The starting design is an antibody Fv modeled against a FeS cluster biogenesis domain-containing protein from Clostridiaceae. All structures and binding effects here are computed estimates that have not been tested by experiment.

Target: MNITIEDKALSYAREKEGDFVVRTISAPGGCFSMDVREITVEFIKDFKVNEKIFNSYSYKEINVFIEKGLEIKDDEVLIYQKAKLPFIGERFGSKGVSVKYL

Starting design: VH: QVQLVQSGAEVKKPGASVKVSCKASGYTFTKYAINWMRQAPGQGLEWMGWISPLFNAATYADKFQGRVTFTLDTSISTAYMELSRLRSDDTAVYYCARIDIYQNYALDYWGQGTLVTVSS VL: DVVMTQSPLSLPVTLGQPASISCRSSQSLQLLEDLDILHWYLQKPGQSPQLLIYLADDRESGVPDRFSGSGSGTDFTLKISRVEAEDVGVYYCMQNLHSPITFGQGTKLEIK

Predicted complex (target, then binder):
């Protein structure tokens, strides 16, 4: 599996000294069991990984933790920085990761 | 240290409403959903629903749909549960709890509980 | 809704002896291989519930190693290798894989 972090996101991660966490979150509410799930990317300092839940990857010394059970297109994942919204901090996204359905 | 502190006990008459507060500290309030449970005297735990500051949305268990409302005041890291048209069988201890979507998917920290007594 | 069935509902135990509590779900709680969204709580008398075991077999920080969880899919077990007086209370299993969140009926552990 190939992990790539876009230059903007990579620079941010180096400056703030943290890692990217790619996971599903039910909307609404964050409960794993809700009917709708979407992929989110968070930047987290000092993330304590649970290897039952996440696979660990790295790109140029920045960790990327990806929730297990997600569908990976073409064995490639891109982490990128989203457009900044007023009054919201830095936002990130991923390409190549989707929710796996039966 | 993660802590959830709930408002004090309430005594209400049938038909009234009650609003219970749950103040969070020791973690980033906006990253974790707050779930609400209740426990009638001598009975088990019952999930009422949850509210997420992250998605700014609430989900209610079917049994309480239309009678319960969850709200947030993120400026003071506080969640609220309001239950209307109270009946005597709403007498219970009401709990808030945080759900940890990062490490365990469990309700890892609970408030101390708020006894709501509904009597004529 | 997923029904969580605990057995026994009442569990009198002699101090220092082992105890075992069963939890069965009406649907599989397995999200992935070796990942079951099933948790155990202890409610001591007069207290709120506290997390003991998460994801079927992981102990929460500060929980003594005499507590252990096992099982997968629909059948789960909480074991206490040597019961102590502080273990008295009601034990609940809870699932969070399927909406709505549901709890078992509770198992009251008491010293006989």
């Amino acid at each position: 599996m190939n992990i790539t972090i876009e230059d903007k996101a990579l620079s941010y991660a180096r400056e703030k000294e943290g890692d990217f966490v790619v996971r599903t979150i039910s909307a609404p509410g964050g409960c794993f069991s809700m009917d709708v799930r979407e992929i989110t990317v968070e930047f987290i300092k000092d993330f304590k990984v649970n290897e039952k839940i996440f696979n660990s990857y790295s790109y140029k010394e920045i960790n990327v933790f990806i929730e297990k059970g997600l569908e990976i297109k073409d064995d490639e994942v891109l982490i990128y920085q989203k457009a900044k919204l007023p009054f919201i901090g830095e936002r990130f996204g991923s390409k190549g990761v989707s929710v796996k359905y039966l | 240290q993660v802590q959830l502190v709930q408002s004090g006990a309430e005594v209400k008459k049938p038909g009234a409403s009650v609003k219970v507060s749950c103040k969070a500290s020791g973690y980033t309030f906006t990253k974790y959903a707050i779930n609400w449970m209740r426990q009638a005297p001598g009975q088990g735990l019952e999930w009422m629903g949850w509210i997420s500051p992250l998605f700014n949305a609430a989900t209610y268990a079917d049994k309480f749909q239309g009678r319960v409302t969850f709200t947030l005041d993120t400026s003071i890291s506080t969640a609220y549960m309001e239950l209307s048209r109270l009946r005597s069988d709403d007498t219970a201890v009401y709990y808030c709890a945080r759900i940890d979507i990062y490490q365990n998917y469990a309700l890892d920290y609970w408030g101390q509980g708020t006894l709501v007594t509904v009597s004529s | 809704d997923v029904v969580m069935t605990q057995s026994p509902l009442s569990l009198p135990v002699t101090l220092g002896q082992p105890a075992s509590i069963s939890c069965r779900s009406s649907q599989s709680l397995q999200l992935l291989e070796d990942l079951d969204i099933l948790h155990w709580y202890l409610q001591k008398p007069g207290q709120s519930p506290q997390l003991l075991i998460y994801l079927a077999d992981d102990r929460e920080s500060g929980v003594p190693d005499r507590f252990s969880g096992s099982g997968s899919g629909t059948d789960f077990t909480l074991k206490i290798s040597r019961v102590e007086a502080e273990d008295v209370g009601v034990y609940y299993c809870m699932q969070n894989l399927h909406s709505p969140i549901t709890f078992g009926q509770g198992t009251k552990l008491e010293i006989k």

Numbering is sequential along each chain, not by an antibody scheme. Antibody residues are labeled heavy-chain or light-chain, and unlabeled residues are the target's.

In CDR-H2, heavy-chain W50 and F55 lie along the target's strand and loop from I25 to C31. In CDR-H3, heavy-chain Y102 sits among R23, E42, I44 and F47, while heavy-chain Y105 reaches F32, I53 and E67. In CDR-L2, light-chain L55, D57 and D58 gather around K52.

## Trial 1

The light-chain substitutions are L to Y at position 35, D to A at position 57 and S to I at position 99. Originally, the leucine grazes K52, the aspartate forms a salt bridge with it, and the serine brushes S33.

Predicted affinity is lower, so the starting design remains the reference, the best design so far. No reliable pose emerges. Removing a charge partner of K52 is one plausible cause.

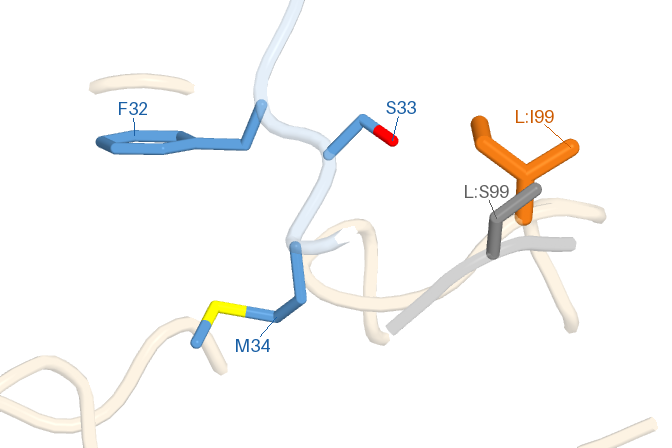
Light-chain S to I at position 99 near F32, S33 and M34, with the old side chain gray, the new one orange and target residues blue. Here and below, any dashes link polar atoms that lie close in one sampled model; the discussion ignores those that don't recur across predictions.

## Trial 2

Two heavy-chain residues change: A to V at position 33, which has no steady contact, and Y to R at position 105, which rests on F32 and I53 and hydrogen-bonds to E67.

The variant underperforms badly in silico and is dropped. Its placement is uncertain, but arginine may be a poor replacement for a ring between hydrophobic side chains.

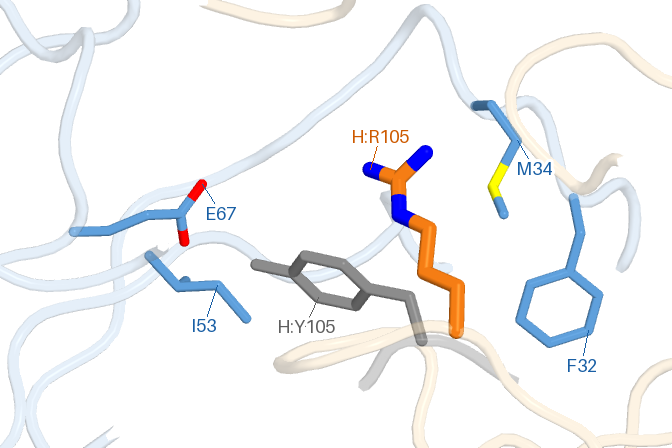
Heavy-chain Y to R at position 105, with F32, I53 and E67.

## Trial 3

This trial makes light-chain L to Y at position 32, which lies against K68 and G69, and N to Y at position 96, which skims C31 and F32.

Predicted affinity is about the same, and the reference stays. Light-chain Y32 hydrogen-bonds to R37, E67 and the K68 backbone, and light-chain Y96 leans on F32. The new bonds may only repay the cost of displacing water from polar groups.

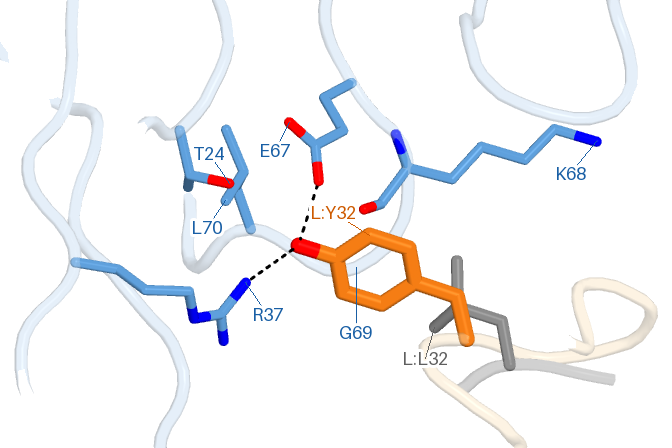
Light-chain L to Y at position 32, with R37, E67, K68 and G69.

## Trial 4

Heavy-chain S to D at position 52 accompanies light-chain N to S at position 96. The original serine has no steady contact, and the asparagine skims C31 and F32.

The variant performs much like the reference in silico and is not kept. Neither new residue engages the target steadily, and small losses at K52 and F32 appear tolerable.

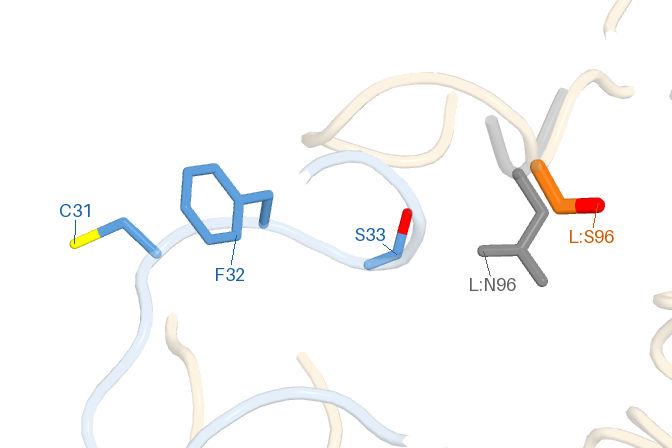
Light-chain N to S at position 96, with C31, F32 and S33.

## Trial 5

The substitutions are heavy-chain L to Y at position 54, which just reaches I25, and light-chain I to Y at position 101, which has no steady contact.

This design is expected to be a stronger binder and becomes the reference, with both tyrosines. Heavy-chain Y54 lies against I25 and E38 and hydrogen-bonds to E38, while light-chain Y101 only grazes G30. A ring for the isoleucine and a hydroxyl for the glutamate could explain the gain, though neither substitution is tested alone.

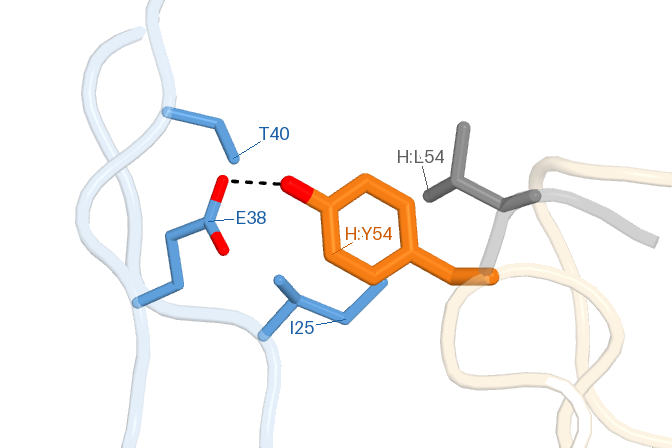
Heavy-chain L to Y at position 54, with I25, E38 and T40.

## Trial 6

The heavy-chain substitutions are F to I at position 55, which covers I25 through P28, and Y to E at position 105, which contacts F32, I53 and E67.

Predicted affinity is far lower, and the reference holds. Heavy-chain I55 reaches only I25 and A27, and heavy-chain E105 scarcely meets I53. Reduced packing and a negative charge near E67 may both contribute.

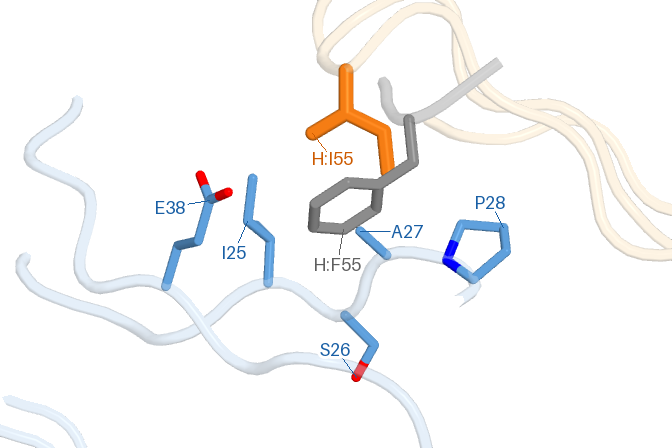
Heavy-chain F to I at position 55, with I25 through P28.

## Trial 7

Heavy-chain Y to M at position 102 is paired with light-chain D to Y at position 34. The original tyrosine nestles among R23, E42, I44 and F47, hydrogen-bonding to E42, and the aspartate brushes K52.

The pair underperforms by a wide margin in silico and is discarded. Light-chain Y34 finds K68, but the methionine retains only R23 and F47. It probably cannot fill the site as a ring does, and it has no hydroxyl for E42.

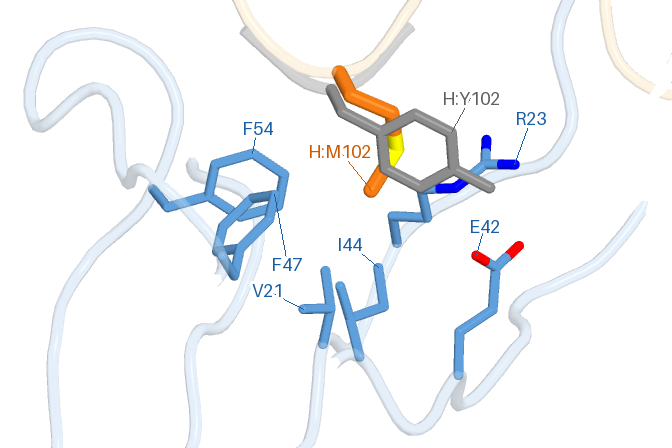
Heavy-chain Y to M at position 102, with R23, E42, I44 and F47.

## Trial 8

Heavy-chain Y to W at position 105 changes the ring touching F32, I53 and E67. Light-chain L to H at position 32 changes a neighbor of K68.

A weaker binder is expected, so neither is kept. The histidine adds a hydrogen bond to the K68 backbone, but the tryptophan misses F32 and the bond to E67, and heavy-chain Y54 loses E38. The larger ring may disturb the fit.

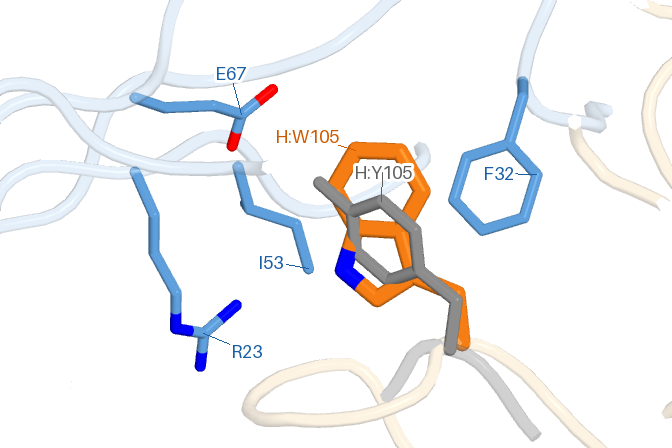
Heavy-chain Y to W at position 105, with F32, I53 and E67.

## Trial 9

Heavy-chain T to V at position 59 and Q to V at position 103 join light-chain Y to G at position 54. The threonine touches P28, the glutamine hydrogen-bonds to the K48 backbone, and the framework tyrosine grazes N50.

Predicted affinity falls, leaving the reference in place. The pose shifts, and heavy-chain V59 loses P28. Heavy-chain V103 keeps a bond from its own backbone to N50 but loses K48, presumably because valine is short and nonpolar.

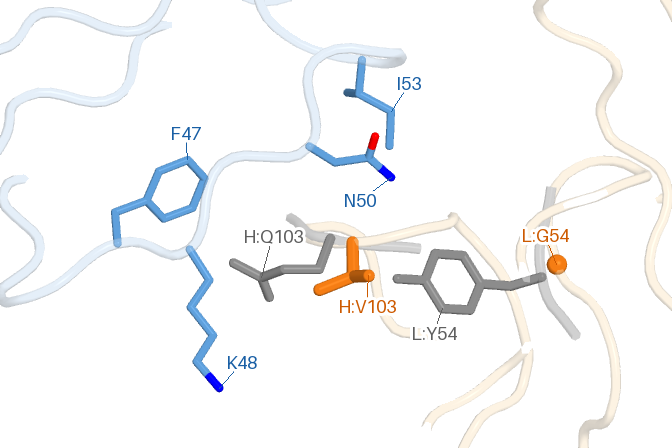
Heavy-chain Q to V at position 103 and light-chain Y to G at position 54, with K48 and N50.

## Trial 10

This trial combines heavy-chain Y to I at position 54 and Y to R at position 102 with light-chain L to K at position 55. The tyrosines hydrogen-bond to E38 and E42 respectively, and the leucine rests on K52 and I53.

The variant is expected to be a much weaker binder and is dropped. It has no dependable pose. Besides removing two rings, it may suffer repulsion from positive charges placed near R23 and K52.

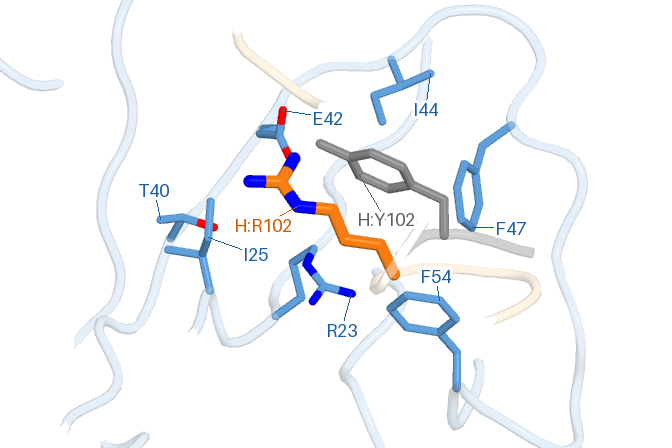
Heavy-chain Y to R at position 102, overlaid on the reference pose, with R23, E42, I44 and F47.

## Trial 11

The heavy-chain substitutions are Y to W at position 54, F to K at position 55 and N to Y at position 104. The two original rings cover I25 through P28 and E38, and the asparagine brushes I53.

Predicted affinity drops sharply, and the reference stands. Heavy-chain W54 keeps its packing without the hydrogen bond, and heavy-chain Y104 finds no steady partner. Heavy-chain K55 trades its packing for a salt bridge with E38, which apparently cannot offset the combined losses.

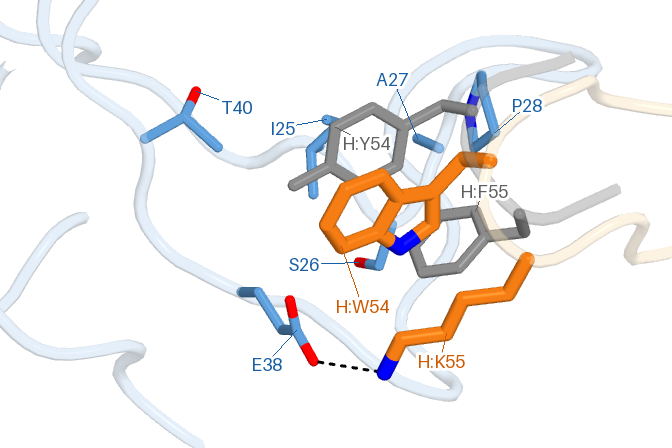
Heavy-chain Y to W at position 54 and F to K at position 55, with I25 through P28 and E38.

## Trial 12

Heavy-chain S to F at position 52 comes with light-chain L to Y at position 55. In the current reference, the serine touches P28 and the leucine lies on K52 and I53.

The design underperforms severely in silico and is set aside. It cannot be placed with confidence, perhaps because one or both sites lack room for a ring.

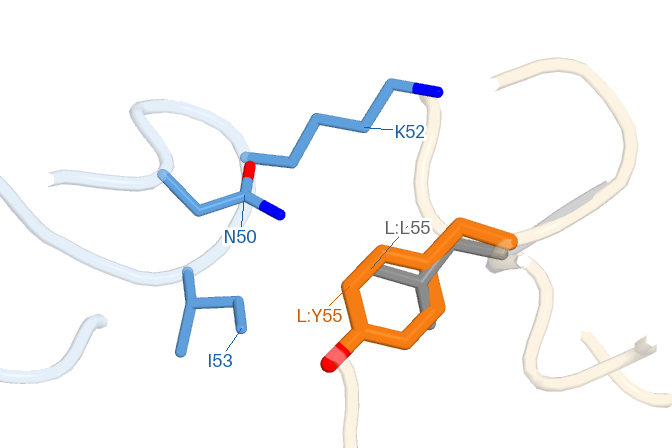
Light-chain L to Y at position 55, with N50, K52 and I53.

## Trial 13

Three light-chain residues change: L to D at position 55, D to W at position 57 and L to M at position 97. The first rests on K52 and I53, the second pairs with the charge of K52, and the third touches F32.

Predicted affinity is far lower, and none is kept. No trustworthy pose is found, but losing both a hydrophobic contact and an established salt bridge at K52 is a plausible cause.

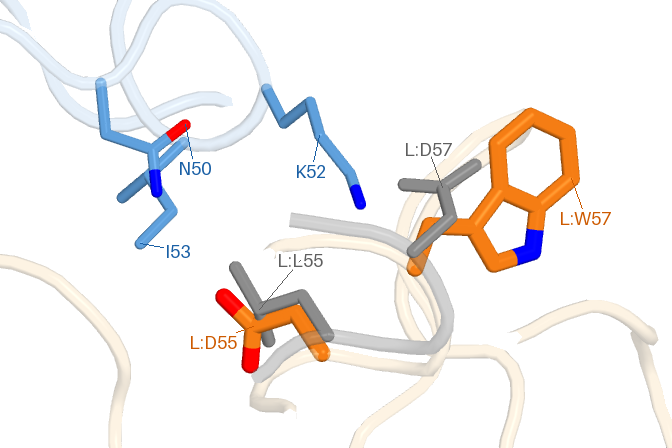
Light-chain L to D at position 55 and D to W at position 57, with N50, K52 and I53.

## Trial 14

The heavy-chain substitutions are P to H at position 53, which has no steady contact, and Q to Y at position 103, which hydrogen-bonds to K48 and N50.

Predicted affinity hardly moves, so the reference stays. The pose shifts, the histidine remains unengaged, and heavy-chain Y103 spreads over K48, V49 and N50. That packing may balance the lost bond to K48 and lost contacts at E38 and P28.

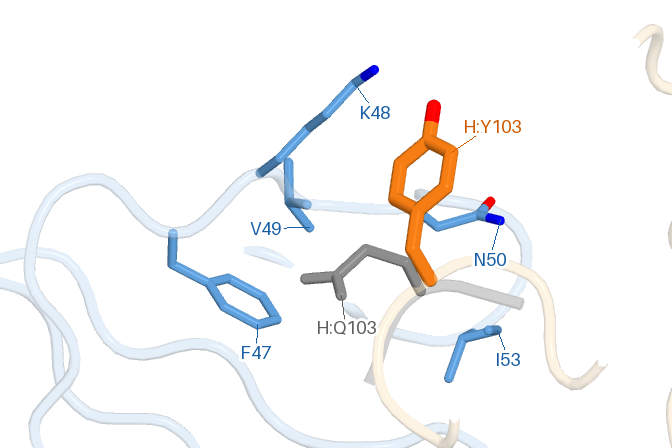
Heavy-chain Q to Y at position 103, with K48, V49 and N50.

## Trial 15

Heavy-chain F to V at position 55 replaces the ring over I25 through P28. Light-chain D to I at position 57 replaces a salt-bridge partner of K52.

The variant is expected to be a weaker binder and is not retained. The valine reaches only I25, and the isoleucine merely grazes K52. Either reduced coverage or the missing charge pair could be responsible.

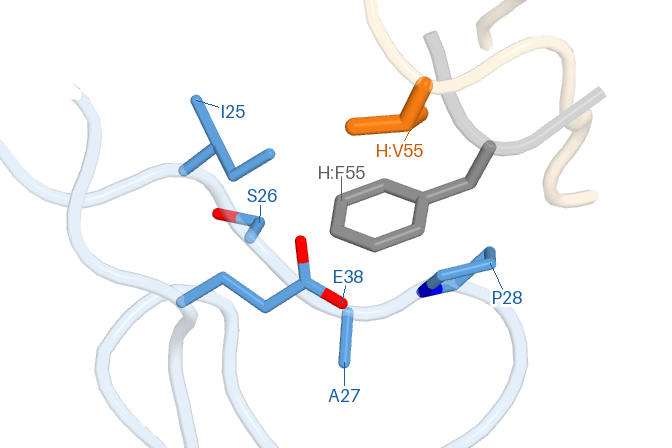
Heavy-chain F to V at position 55, with I25 through P28.

## Trial 16

This trial makes heavy-chain K to R at position 31, which forms a salt bridge with E42, and light-chain D to G at position 34, which brushes K52.

The result is roughly level in silico, and the reference is unchanged. The arginine preserves the bridge, though close to the like charge of R23, and the glycine still skims K52. Heavy-chain Y105 loses its bond to E67, suggesting that this bond is dispensable.

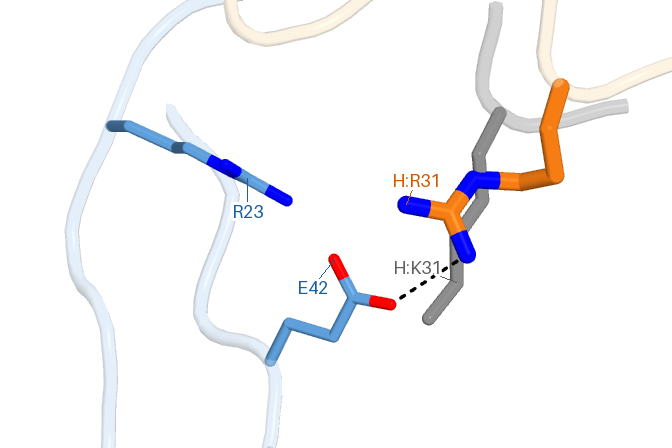
Heavy-chain K to R at position 31, with R23 and E42.

## Trial 17

The heavy-chain substitutions are A to E at position 33, I to S at position 101 and N to S at position 104. The alanine has no steady contact, the isoleucine presses on R23, and the asparagine grazes I53.

The design outperforms the reference by a large margin in silico and replaces it. The new contacts are faint: heavy-chain E33 brushes S26, heavy-chain S101 skims R23, I53 and F54, and heavy-chain S104 grazes I53. The heavy-chain K31 backbone gains a hydrogen bond to R23, while heavy-chain Y105 loses its bond to E67. Smaller side chains may let CDR-H3 settle, but the contacts do not explain so large a gain.

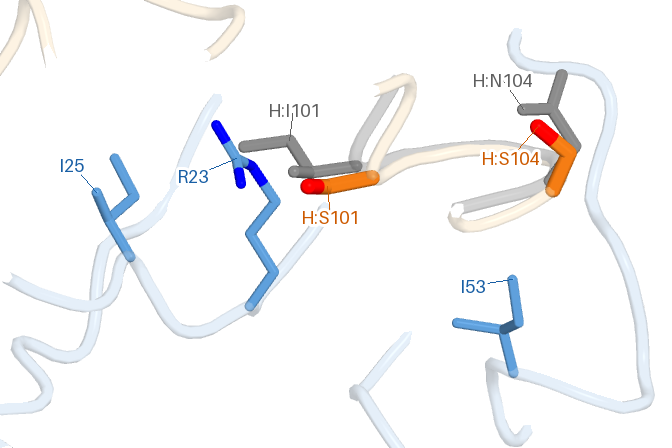
Heavy-chain I to S at position 101 and N to S at position 104, with R23, I25 and I53.

## Trial 18

Two heavy-chain residues change: K to R at position 31, which pairs with E42, and F to N at position 55, which now covers I25 through A27.

Predicted affinity is essentially unchanged, and neither is adopted. The arginine keeps the salt bridge and adds I44, while the asparagine hydrogen-bonds to the S26 backbone. These contacts may compensate for the missing ring and reduced packing around P28.

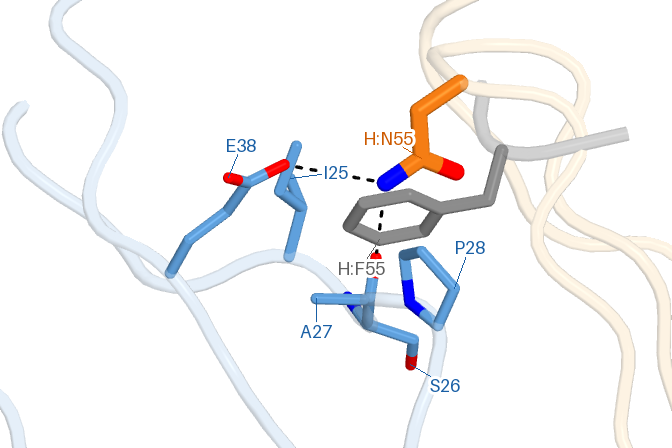
Heavy-chain F to N at position 55, with I25 through P28.

## What the predictions favor

The best design comes from trial 17, with far higher predicted affinity than the start. It carries heavy-chain E33, Y54, S101 and S104 and light-chain Y101.

Final design: VH: QVQLVQSGAEVKKPGASVKVSCKASGYTFTKYEINWMRQAPGQGLEWMGWISPYFNAATYADKFQGRVTFTLDTSISTAYMELSRLRSDDTAVYYCARIDSYQSYALDYWGQGTLVTVSS VL: DVVMTQSPLSLPVTLGQPASISCRSSQSLQLLEDLDILHWYLQKPGQSPQLLIYLADDRESGVPDRFSGSGSGTDFTLKISRVEAEDVGVYYCMQNLHSPYTFGQGTKLEIK

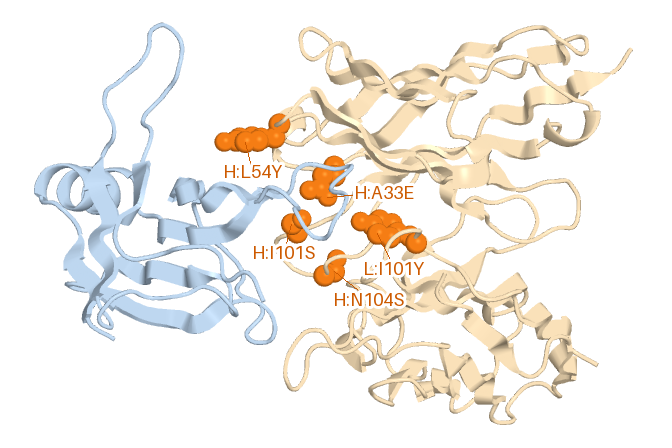
The final complex, with the target pale blue, the antibody pale orange and side chains that differ from the start as orange spheres.

At this confidently modeled interface, the predictions favor tyrosine where the target sets hydrophobic surface beside a glutamate: heavy-chain Y54 at I25 and E38, and heavy-chain Y102 at E42, I44 and F47. They also favor keeping heavy-chain Y105 on I53, although its hydrogen bond appears optional. Heavy-chain position 55 suits phenylalanine, with asparagine tolerated in one pairing.

Around K52, the favored arrangement is hydrophobic light-chain L55 with acidic light-chain D57 and D58. Opposite E42, heavy-chain position 31 accepts lysine or arginine. The small serines at heavy-chain positions 101 and 104 are favored as a set with heavy-chain E33.

The predictions discourage replacing heavy-chain Y102 or Y105, disturbing light-chain L55 or D57, and putting isoleucine, valine or lysine at heavy-chain position 55. Because every trial combines substitutions, each of these preferences remains an inference.